# Design review: a minibinder against a Cryptococcaceae nucleic acid-binding protein

The target was a nucleic acid-binding protein from Cryptococcaceae, or possibly one domain of it.

Target sequence: MFRPSLARTAAPLARAHARSFVSRATFVGRLGTAPEKSTTSAGQPYYKYPLAVSKPPKRDAEGKVILDEGGYPVRADPSWFTIFNFNERAEARIESLVPGSLLYVEANIDTITSPSAAEGSPGTKQYVFREVSHKVLSKPRQE

Starting binder sequence: GPPPTAAQLFLAKAIRVMARQYNLEPPSDAEMRRLQAMSLDEVLEYVKRSPDADFAEEVRFMVEFLKREAQ

This is the structural model for those sequences.
Amino acid sequence: MFRPSLARTAAPLARAHARSFVSRATFVGRLGTAPEKSTTSAGQPYYKYPLAVSKPPKRDAEGKVILDEGGYPVRADPSWFTIFNFNERAEARIESLVPGSLLYVEANIDTITSPSAAEGSPGTKQYVFREVSHKVLSKPRQE
Amino acid sequence: GPPPTAAQLFLAKAIRVMARQYNLEPPSDAEMRRLQAMSLDEVLEYVKRSPDADFAEEVRFMVEFLKREAQ
Repeated sequence: MFRPSLARTAAPLARAHARSFVSRATFVGRLGTAPEKSTTSAGQPYYKYPLAVSKPPKRDAEGKVILDEGGYPVRADPSWFTIFNFNERAEARIESLVPGSLLYVEANIDTITSPSAAEGSPGTKQYVFREVSHKVLSKPRQE
Repeated sequence: GPPPTAAQLFLAKAIRVMARQYNLEPPSDAEMRRLQAMSLDEVLEYVKRSPDADFAEEVRFMVEFLKREAQ
């Protein structure tokens, strides 16, 4: 489980803010498809986009990289994360993202209640990665 | 040489995050300061020491992009 380090004041700040510390994730990954604009059931616009995060090569019980018949490392498929952005002011930046671009993404880990939840019922809780910021680190070459 | 750009600072951050994602030893805080001060060519030399060729290739792509953006 990845979690950003809070090396600066982790111990004292943890007591004052214990209820909020598992809230931030950092990724470097490739944009899978163009961001999709959508709306919540309450009419709030948002964007979502799929981010592919590479995994390390597979290792045996002794920690050695497992190789295929061609001598190349065996890798699992990437981890896919859906990133959400509800900031209306980010529209131009989000819409300009090119599929295949490498992104540095900081996101809060939030919960939302399913938009289809009935009034008076607890609804369905979902974990979302809510983008705080992104930076384009590379773009795919054009042919 | 000139002070680090915002892009160079993000390059160092990206390298540290990627190292963790690739299950490589991430740069220490002291190494981060050195990375942030490196020229792009020095970063290319730095990543040649990585045991993971895919990691090094990804860093090379970032360096190529940053060189084009810098003009």

All structures and binding effects described here came from computed predictions and were not measured.

## Step 1: K13Y

K13Y put an aromatic ring on helix 1 of the binder, where the lysine had rested against target Y104. With the starting design as the baseline, predicted affinity decreased sharply. The variant could not be placed reliably on the target, so its contacts were unknown. Tyrosine may have been too bulky for the space beside Y104, and K13 was retained.

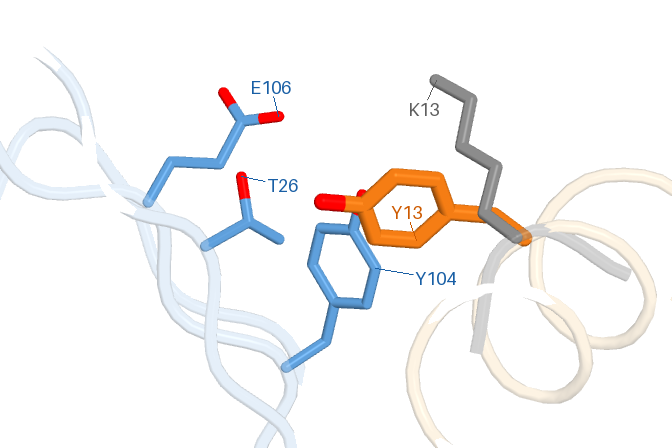
K13Y overlaid on the earlier design's pose, with the old side chain in gray, the new one in orange and target T26, Y104 and E106 in blue. The close-ups each come from a single predicted structure, whose polar contacts are dashed; the text follows the consensus of the predictions, so the two can differ.

## Step 2: F61A

F61A removed a ring from binder helix 4 that had only grazed target R30 and S138. With this mutation applied, modelled binding was greatly enhanced. Alanine made similarly marginal contact with the same residues, so the contacts did not explain the gain. One possibility was that the rigid ring had hindered the helix from settling against the target. F61A was carried into the baseline.

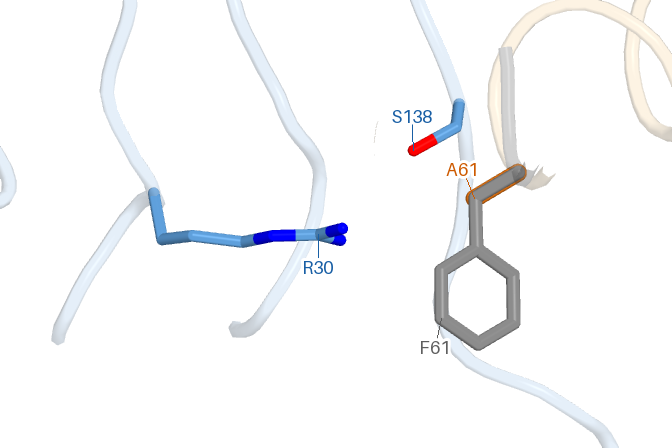
F61A beside target R30 and S138.

## Step 3: F65L

F65L shortened a helix 4 side chain that had lain along target V136, L137, S138 and K139, where a strand runs into a loop. Against the baseline, the variant was predicted to be far worse. No dependable binding arrangement emerged. Leucine preserved the hydrophobic character, but probably lacked the reach to cover this stretch of the target. F65 stayed.

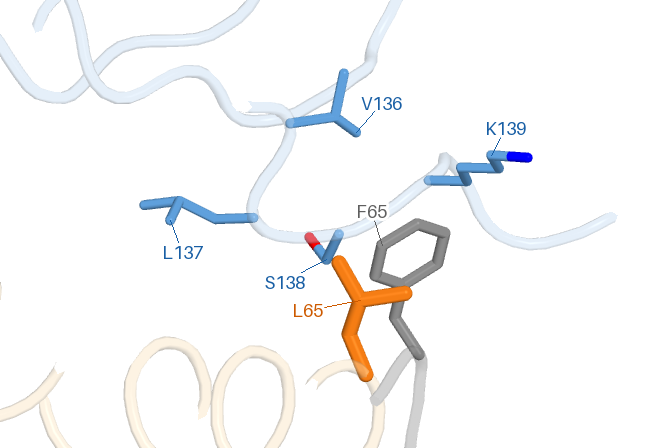
F65L with target V136, L137, S138 and K139.

## Step 4: Q21M

Q21M replaced a helix 1 glutamine that had hydrogen-bonded to the backbone of target V28 and nestled against target V28 and V53. The binder's computed hold on the target became much looser, and its position was too uncertain to assign contacts. Methionine is similar in length to glutamine but has no amide, which made loss of the hydrogen bond a likely cause. The mutation was dropped.

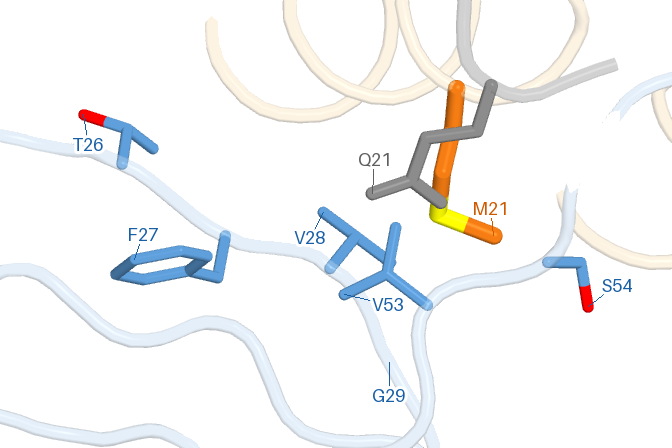
Q21M among target T26, F27, V28, G29, V53 and S54.

## Step 5: N23I

N23I introduced a branched hydrophobic residue in the binder loop after helix 1, where asparagine had leaned on target P56. Predicted binding deteriorated severely versus the baseline. Isoleucine still met P56, but the salt bridge between binder D52 and target R75 disappeared. Branching close to the backbone restricts the shapes a loop can take, and this may have altered how the binder sat. The baseline was unchanged.

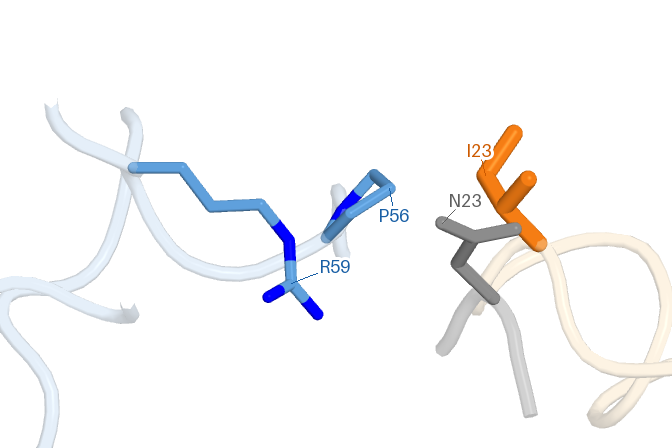
N23I near target P56 and R59.

## Step 6: M62F

M62F exchanged a flexible helix 4 side chain, which had fitted against target L102 and L137, for an aromatic one. The mutation strongly destabilized the modelled complex. No trustworthy placement was obtained for the variant. Methionine can bend to follow the surface of two leucines, whereas a flat, rigid ring plausibly could not, and M62 was kept.

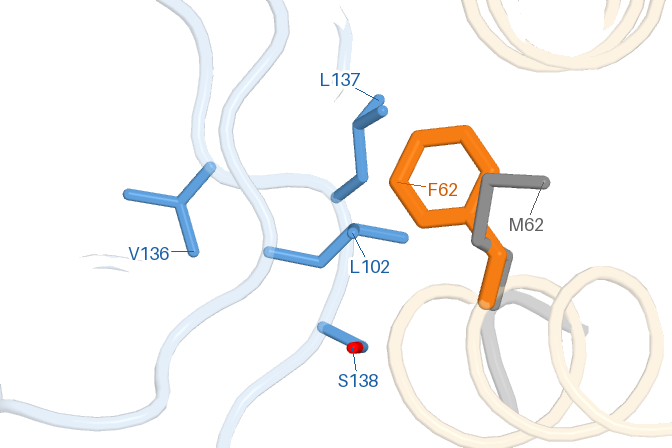
M62F superimposed on the earlier design's pose, with target L102, V136, L137 and S138.

## Step 7: F10L

F10L trimmed a helix 1 residue that had contacted target Y104 and K135. Relative to the baseline, predicted affinity increased. Leucine kept both contacts and also reached target L137, a residue that binder A14, M62 and F65 had engaged from the start. The smaller aliphatic side chain seemed to fit this hydrophobic patch more closely than the ring had. F10L joined F61A in the baseline.

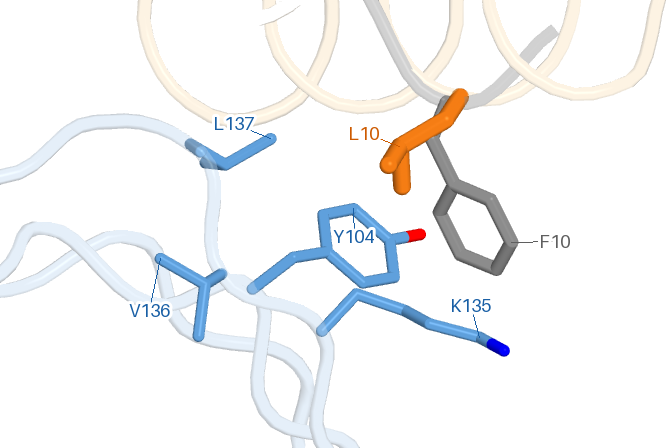
F10L with target Y104, K135, V136 and L137.

## Step 8: N23G

N23G removed the binder loop side chain that had rested on target P56. With it applied, binding was predicted to be enhanced. Glycine itself only brushed target P56 and R59, but helix 4 gained a hold on target Y72: binder A53 and E57 both settled against it, and E57 added a hydrogen bond.

Read alongside N23I, this suggested that backbone freedom mattered more at position 23 than contact with P56. N23G was carried forward with F10L and F61A.

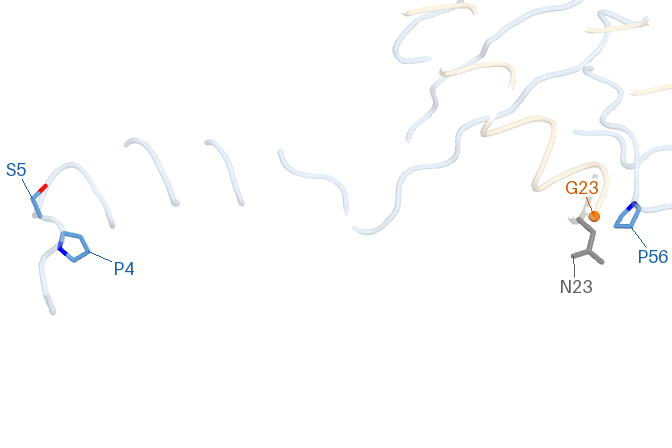
N23G with target P4, S5 and P56.

## Step 9: M62F

M62F was applied again, now on the baseline carrying F10L, N23G and F61A, in which the methionine still spanned target L102 and L137. The prediction came out far worse than that baseline.

The ring touched L137 but not L102. Binder A14 also lost target L137, while binder A53 left target Y72 and binder E57 lost its hydrogen bond to it. The ring appeared to disturb the seating of both helices, and the mutation was discarded.

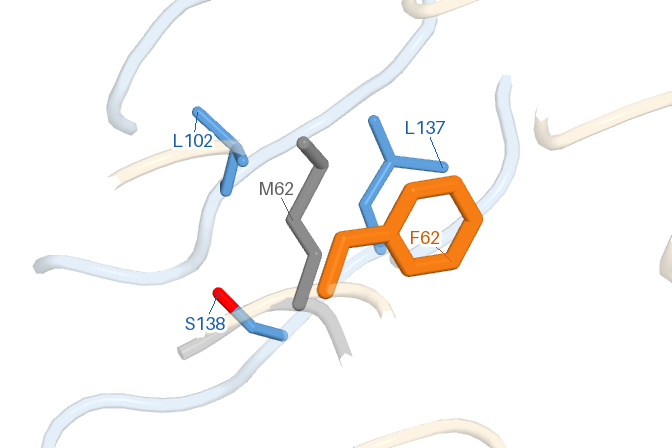
M62F beside target L102, L137 and S138.

## Step 10: A61Q

A61Q placed a longer, polar side chain on helix 4, where alanine had been just within reach of target L137 and S138. The binder's expected hold was neither appreciably tighter nor looser. Glutamine formed a hydrogen bond to target R30, but binder E57 lost both its hydrogen bond and its packing with target Y72, so gain and loss may have cancelled. Position 61 apparently accommodated a flexible chain better than the original ring. The baseline kept A61.

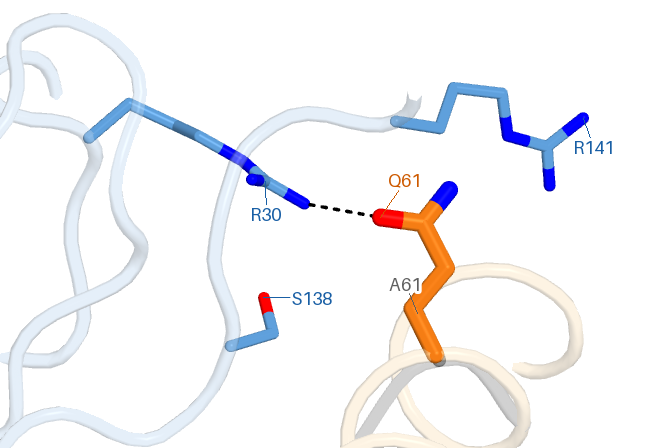
A61Q with target R30, S138 and R141.

## Step 11: F65E

F65E substituted an acid for the binder ring that had covered target V136 through K139. Computed binding held roughly steady versus the baseline.

Glutamate gave up V136 but still lay along L137, S138 and K139. Elsewhere, binder Y22 gained a hydrogen bond to target S54, and binder E58 gained contact with target L102 and a salt bridge to target R141. These additions, and the basic character of this end of the target, may have offset the missing ring. The mutation was not adopted.

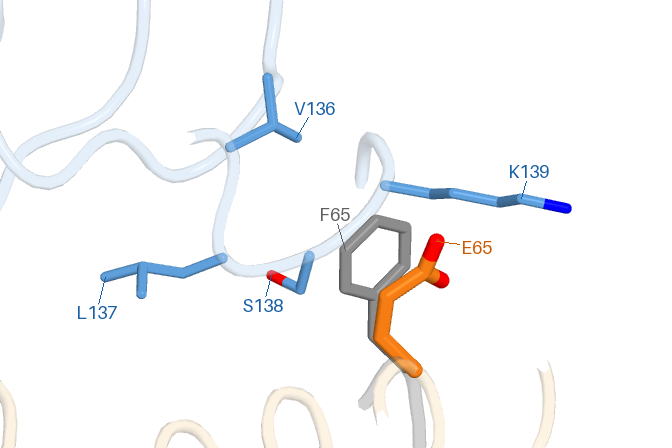
F65E alongside target V136, L137, S138 and K139.

## Step 12: D52E

D52E added one methylene to a binder loop residue that had formed a salt bridge with target R75. The mutation was predicted to destabilize the complex. The longer acid paired with target R59 instead and lay against target P57. Binder Y22 lost its contacts with target S54 and R75, and binder A53 lost target Y72. Switching partners probably drew this part of the binder out of position, so preserving the charge was not enough. D52 remained.

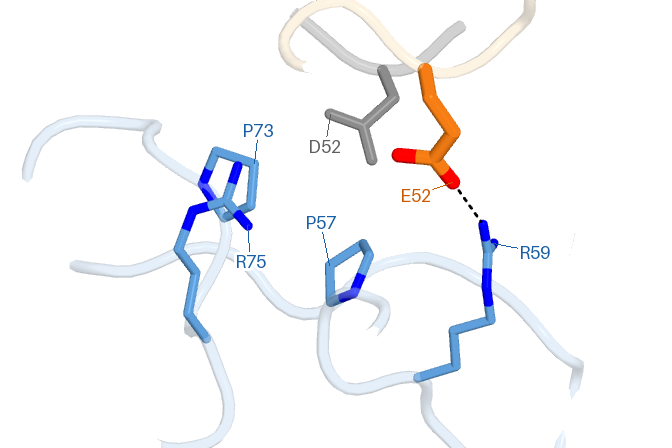
D52E among target P57, R59, P73 and R75.

## Step 13: F65W

F65W enlarged the helix 4 ring that had rested on target V136, L137, S138 and K139. With the baseline as reference, modelled affinity was approximately maintained. Tryptophan contacted the same residues, which suggested that the site had room for a larger ring but offered it little extra. Phenylalanine stayed in the baseline.

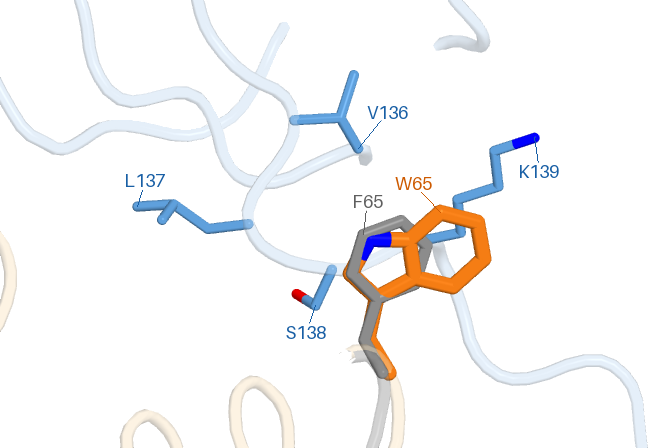
F65W against target V136, L137, S138 and K139.

## Step 14: Q21W

Q21W put an indole in place of the binder glutamine that had bonded to the backbone of target V28 and touched target V28 and V53. With it applied, predicted binding was greatly reduced.

The binder shifted on the target. Tryptophan contacted target V28, S54 and L102 and hydrogen-bonded to the S54 backbone, while its own backbone bonded to target R75. However, binder V17 lost target T26 and F27, and binder M18 lost target V28. The new contacts seemingly could not make up for displacing helix 1 from that strand and breaking the original hydrogen bond. Q21 was retained.

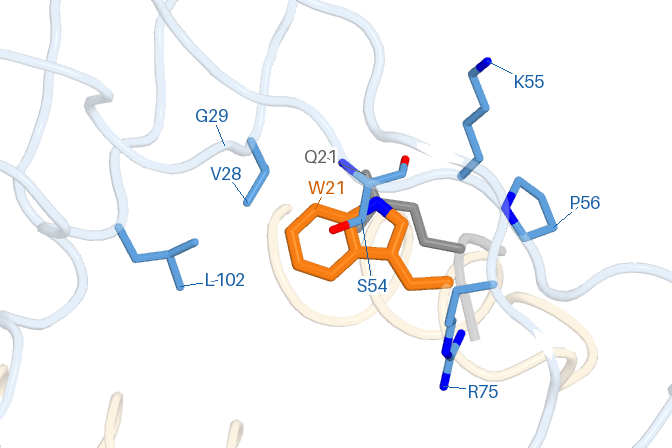
Q21W with the old binder overlaid on the new pose, showing target V28, G29, S54, K55, P56, R75 and L102.

## Step 15: E57F

E57F replaced the helix 4 glutamate that had lain against target Y72 and hydrogen-bonded to it. In the prediction, variant and baseline were about equivalent. Phenylalanine left Y72 and rested on target R141. Aromatic rings can pack favorably against arginine, so one modest interaction may simply have replaced another. The mutation was not carried forward.

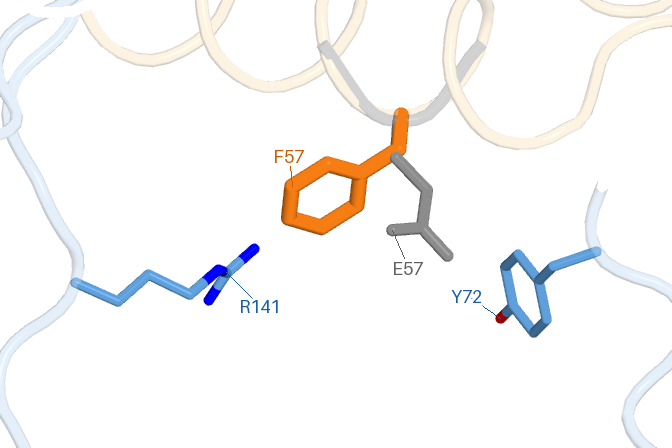
E57F with target Y72 and R141.

## Step 16: A53V

A53V added bulk to the binder alanine at the start of helix 4, which had touched target Y72. The computed grip on the target was essentially unaltered. The new valine met the same tyrosine and found no other partner, so its extra methyl groups probably buried little useful surface. The binder kept A53.

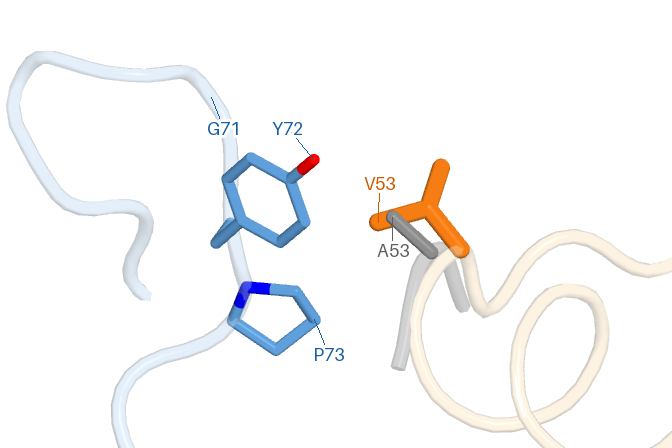
Binder mutation A53V near target G71, Y72 and P73.

## Step 17: F65L

F65L was repeated on the baseline that now included F10L and N23G, where the ring still extended from target V136 to K139. Modelled binding deteriorated sharply versus that baseline.

Leucine reached only V136 and L137. The backbone of binder G23 gained a hydrogen bond to target R59, but binder V17, Y22 and A53 lost contact with target F27, S54 and Y72, respectively. Phenylalanine, tryptophan and glutamate had all reached target S138 and K139, so that coverage fitted the results better than hydrophobicity did. F65 was again retained.

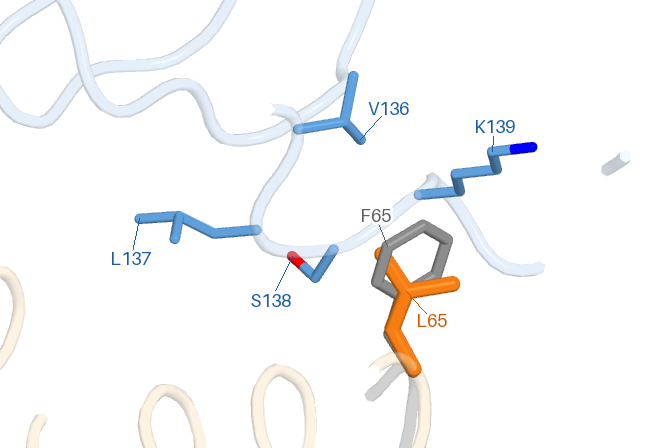
F65L beside target V136, L137, S138 and K139.

## Step 18: D52F

D52F removed the charge from the binder loop residue that had paired with target R75. The mutation left the predicted stability of the complex about unchanged.

Phenylalanine found no consistent partner on the target. Binder Y22 traded its packing against target S54 and R75 for a hydrogen bond to S54 and contacts with target K55 and P56, while binder A53 lost target Y72. The salt bridge therefore looked dispensable, and D52E may have suffered more from its new pairing and an uncompensated loss of Y22 contacts. The baseline kept D52.

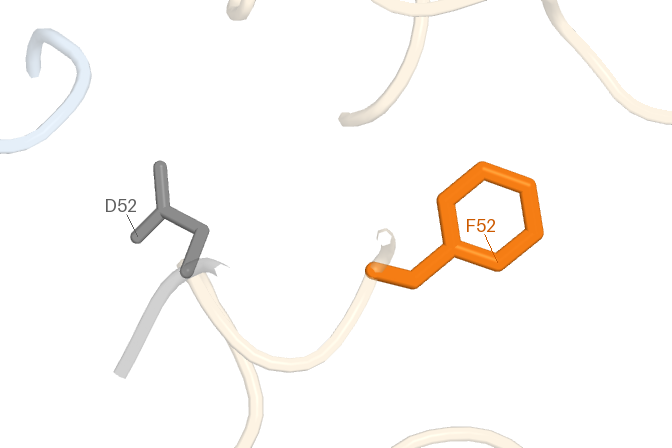
D52F with the old binder overlaid on the new pose and no target residue near enough to be drawn.

## Step 19: K13H

K13H introduced a small ring on helix 1, where the lysine had contacted target Y104. Compared with the baseline, expected affinity was broadly maintained. Histidine also lay against Y104. Since it is mostly uncharged at neutral pH, a positive charge was probably unnecessary here, and the result with tyrosine more likely reflected size than aromaticity. The mutation was not adopted.

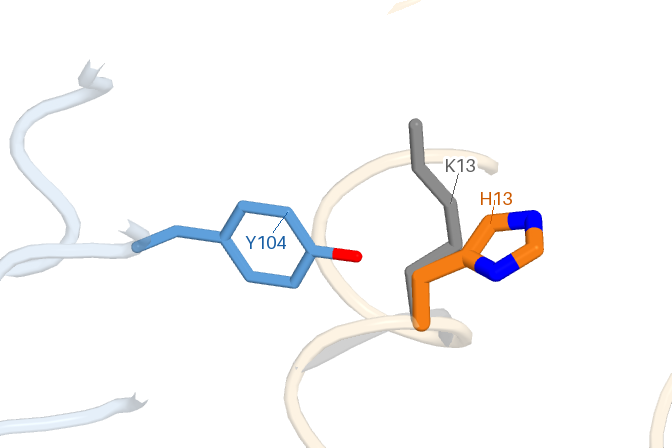
K13H next to target Y104.

## The best design

The best design was the baseline reached at step 8, carrying F10L, N23G and F61A. It was predicted to bind far better than the start, and its interface was modelled with confidence.

Final binder sequence: GPPPTAAQLLLAKAIRVMARQYGLEPPSDAEMRRLQAMSLDEVLEYVKRSPDADFAEEVRAMVEFLKREAQ

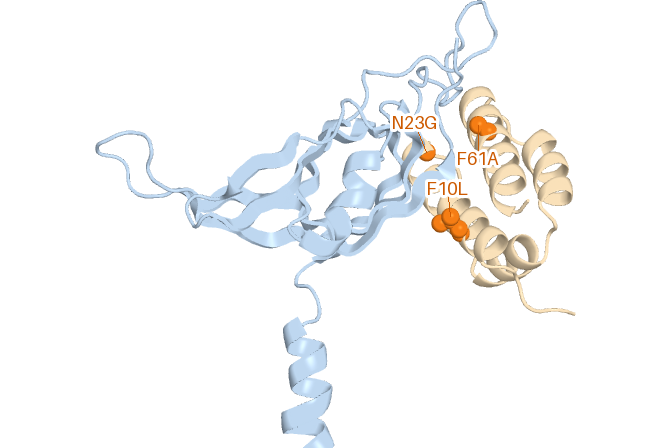
The whole final complex, with the target in pale blue, the binder in pale orange and the side chains that differ from the start as orange spheres.

## What the predictions favored for this target

The predictions favored two helices fitted closely to the target's strands. On helix 1, binder L10 and A14 met target L137, with leucine preferred to phenylalanine at position 10. Binder V17 covered target T26 through V28, and binder M18 also met V28, although positions 14, 17 and 18 were never varied. Position 21 favored glutamine, probably for its hydrogen bond to the target V28 backbone.

On helix 4, position 62 favored a flexible methionine across target L102 and L137. Position 65 did best with side chains that reached target S138 and K139, whether phenylalanine, tryptophan or glutamate. Binder D54 and E58, also unvaried, formed salt bridges with target R75 and R30.

Two binder positions mattered despite little direct contact in the best design: glycine was favored at 23, and alanine or glutamine at 61. There was more latitude at the edges, where K13H, D52F, A53V and E57F each made little predicted difference. The predictions argued against tyrosine at 13, methionine or tryptophan at 21, isoleucine at 23, glutamate at 52, phenylalanine at 61 or 62, and leucine at 65.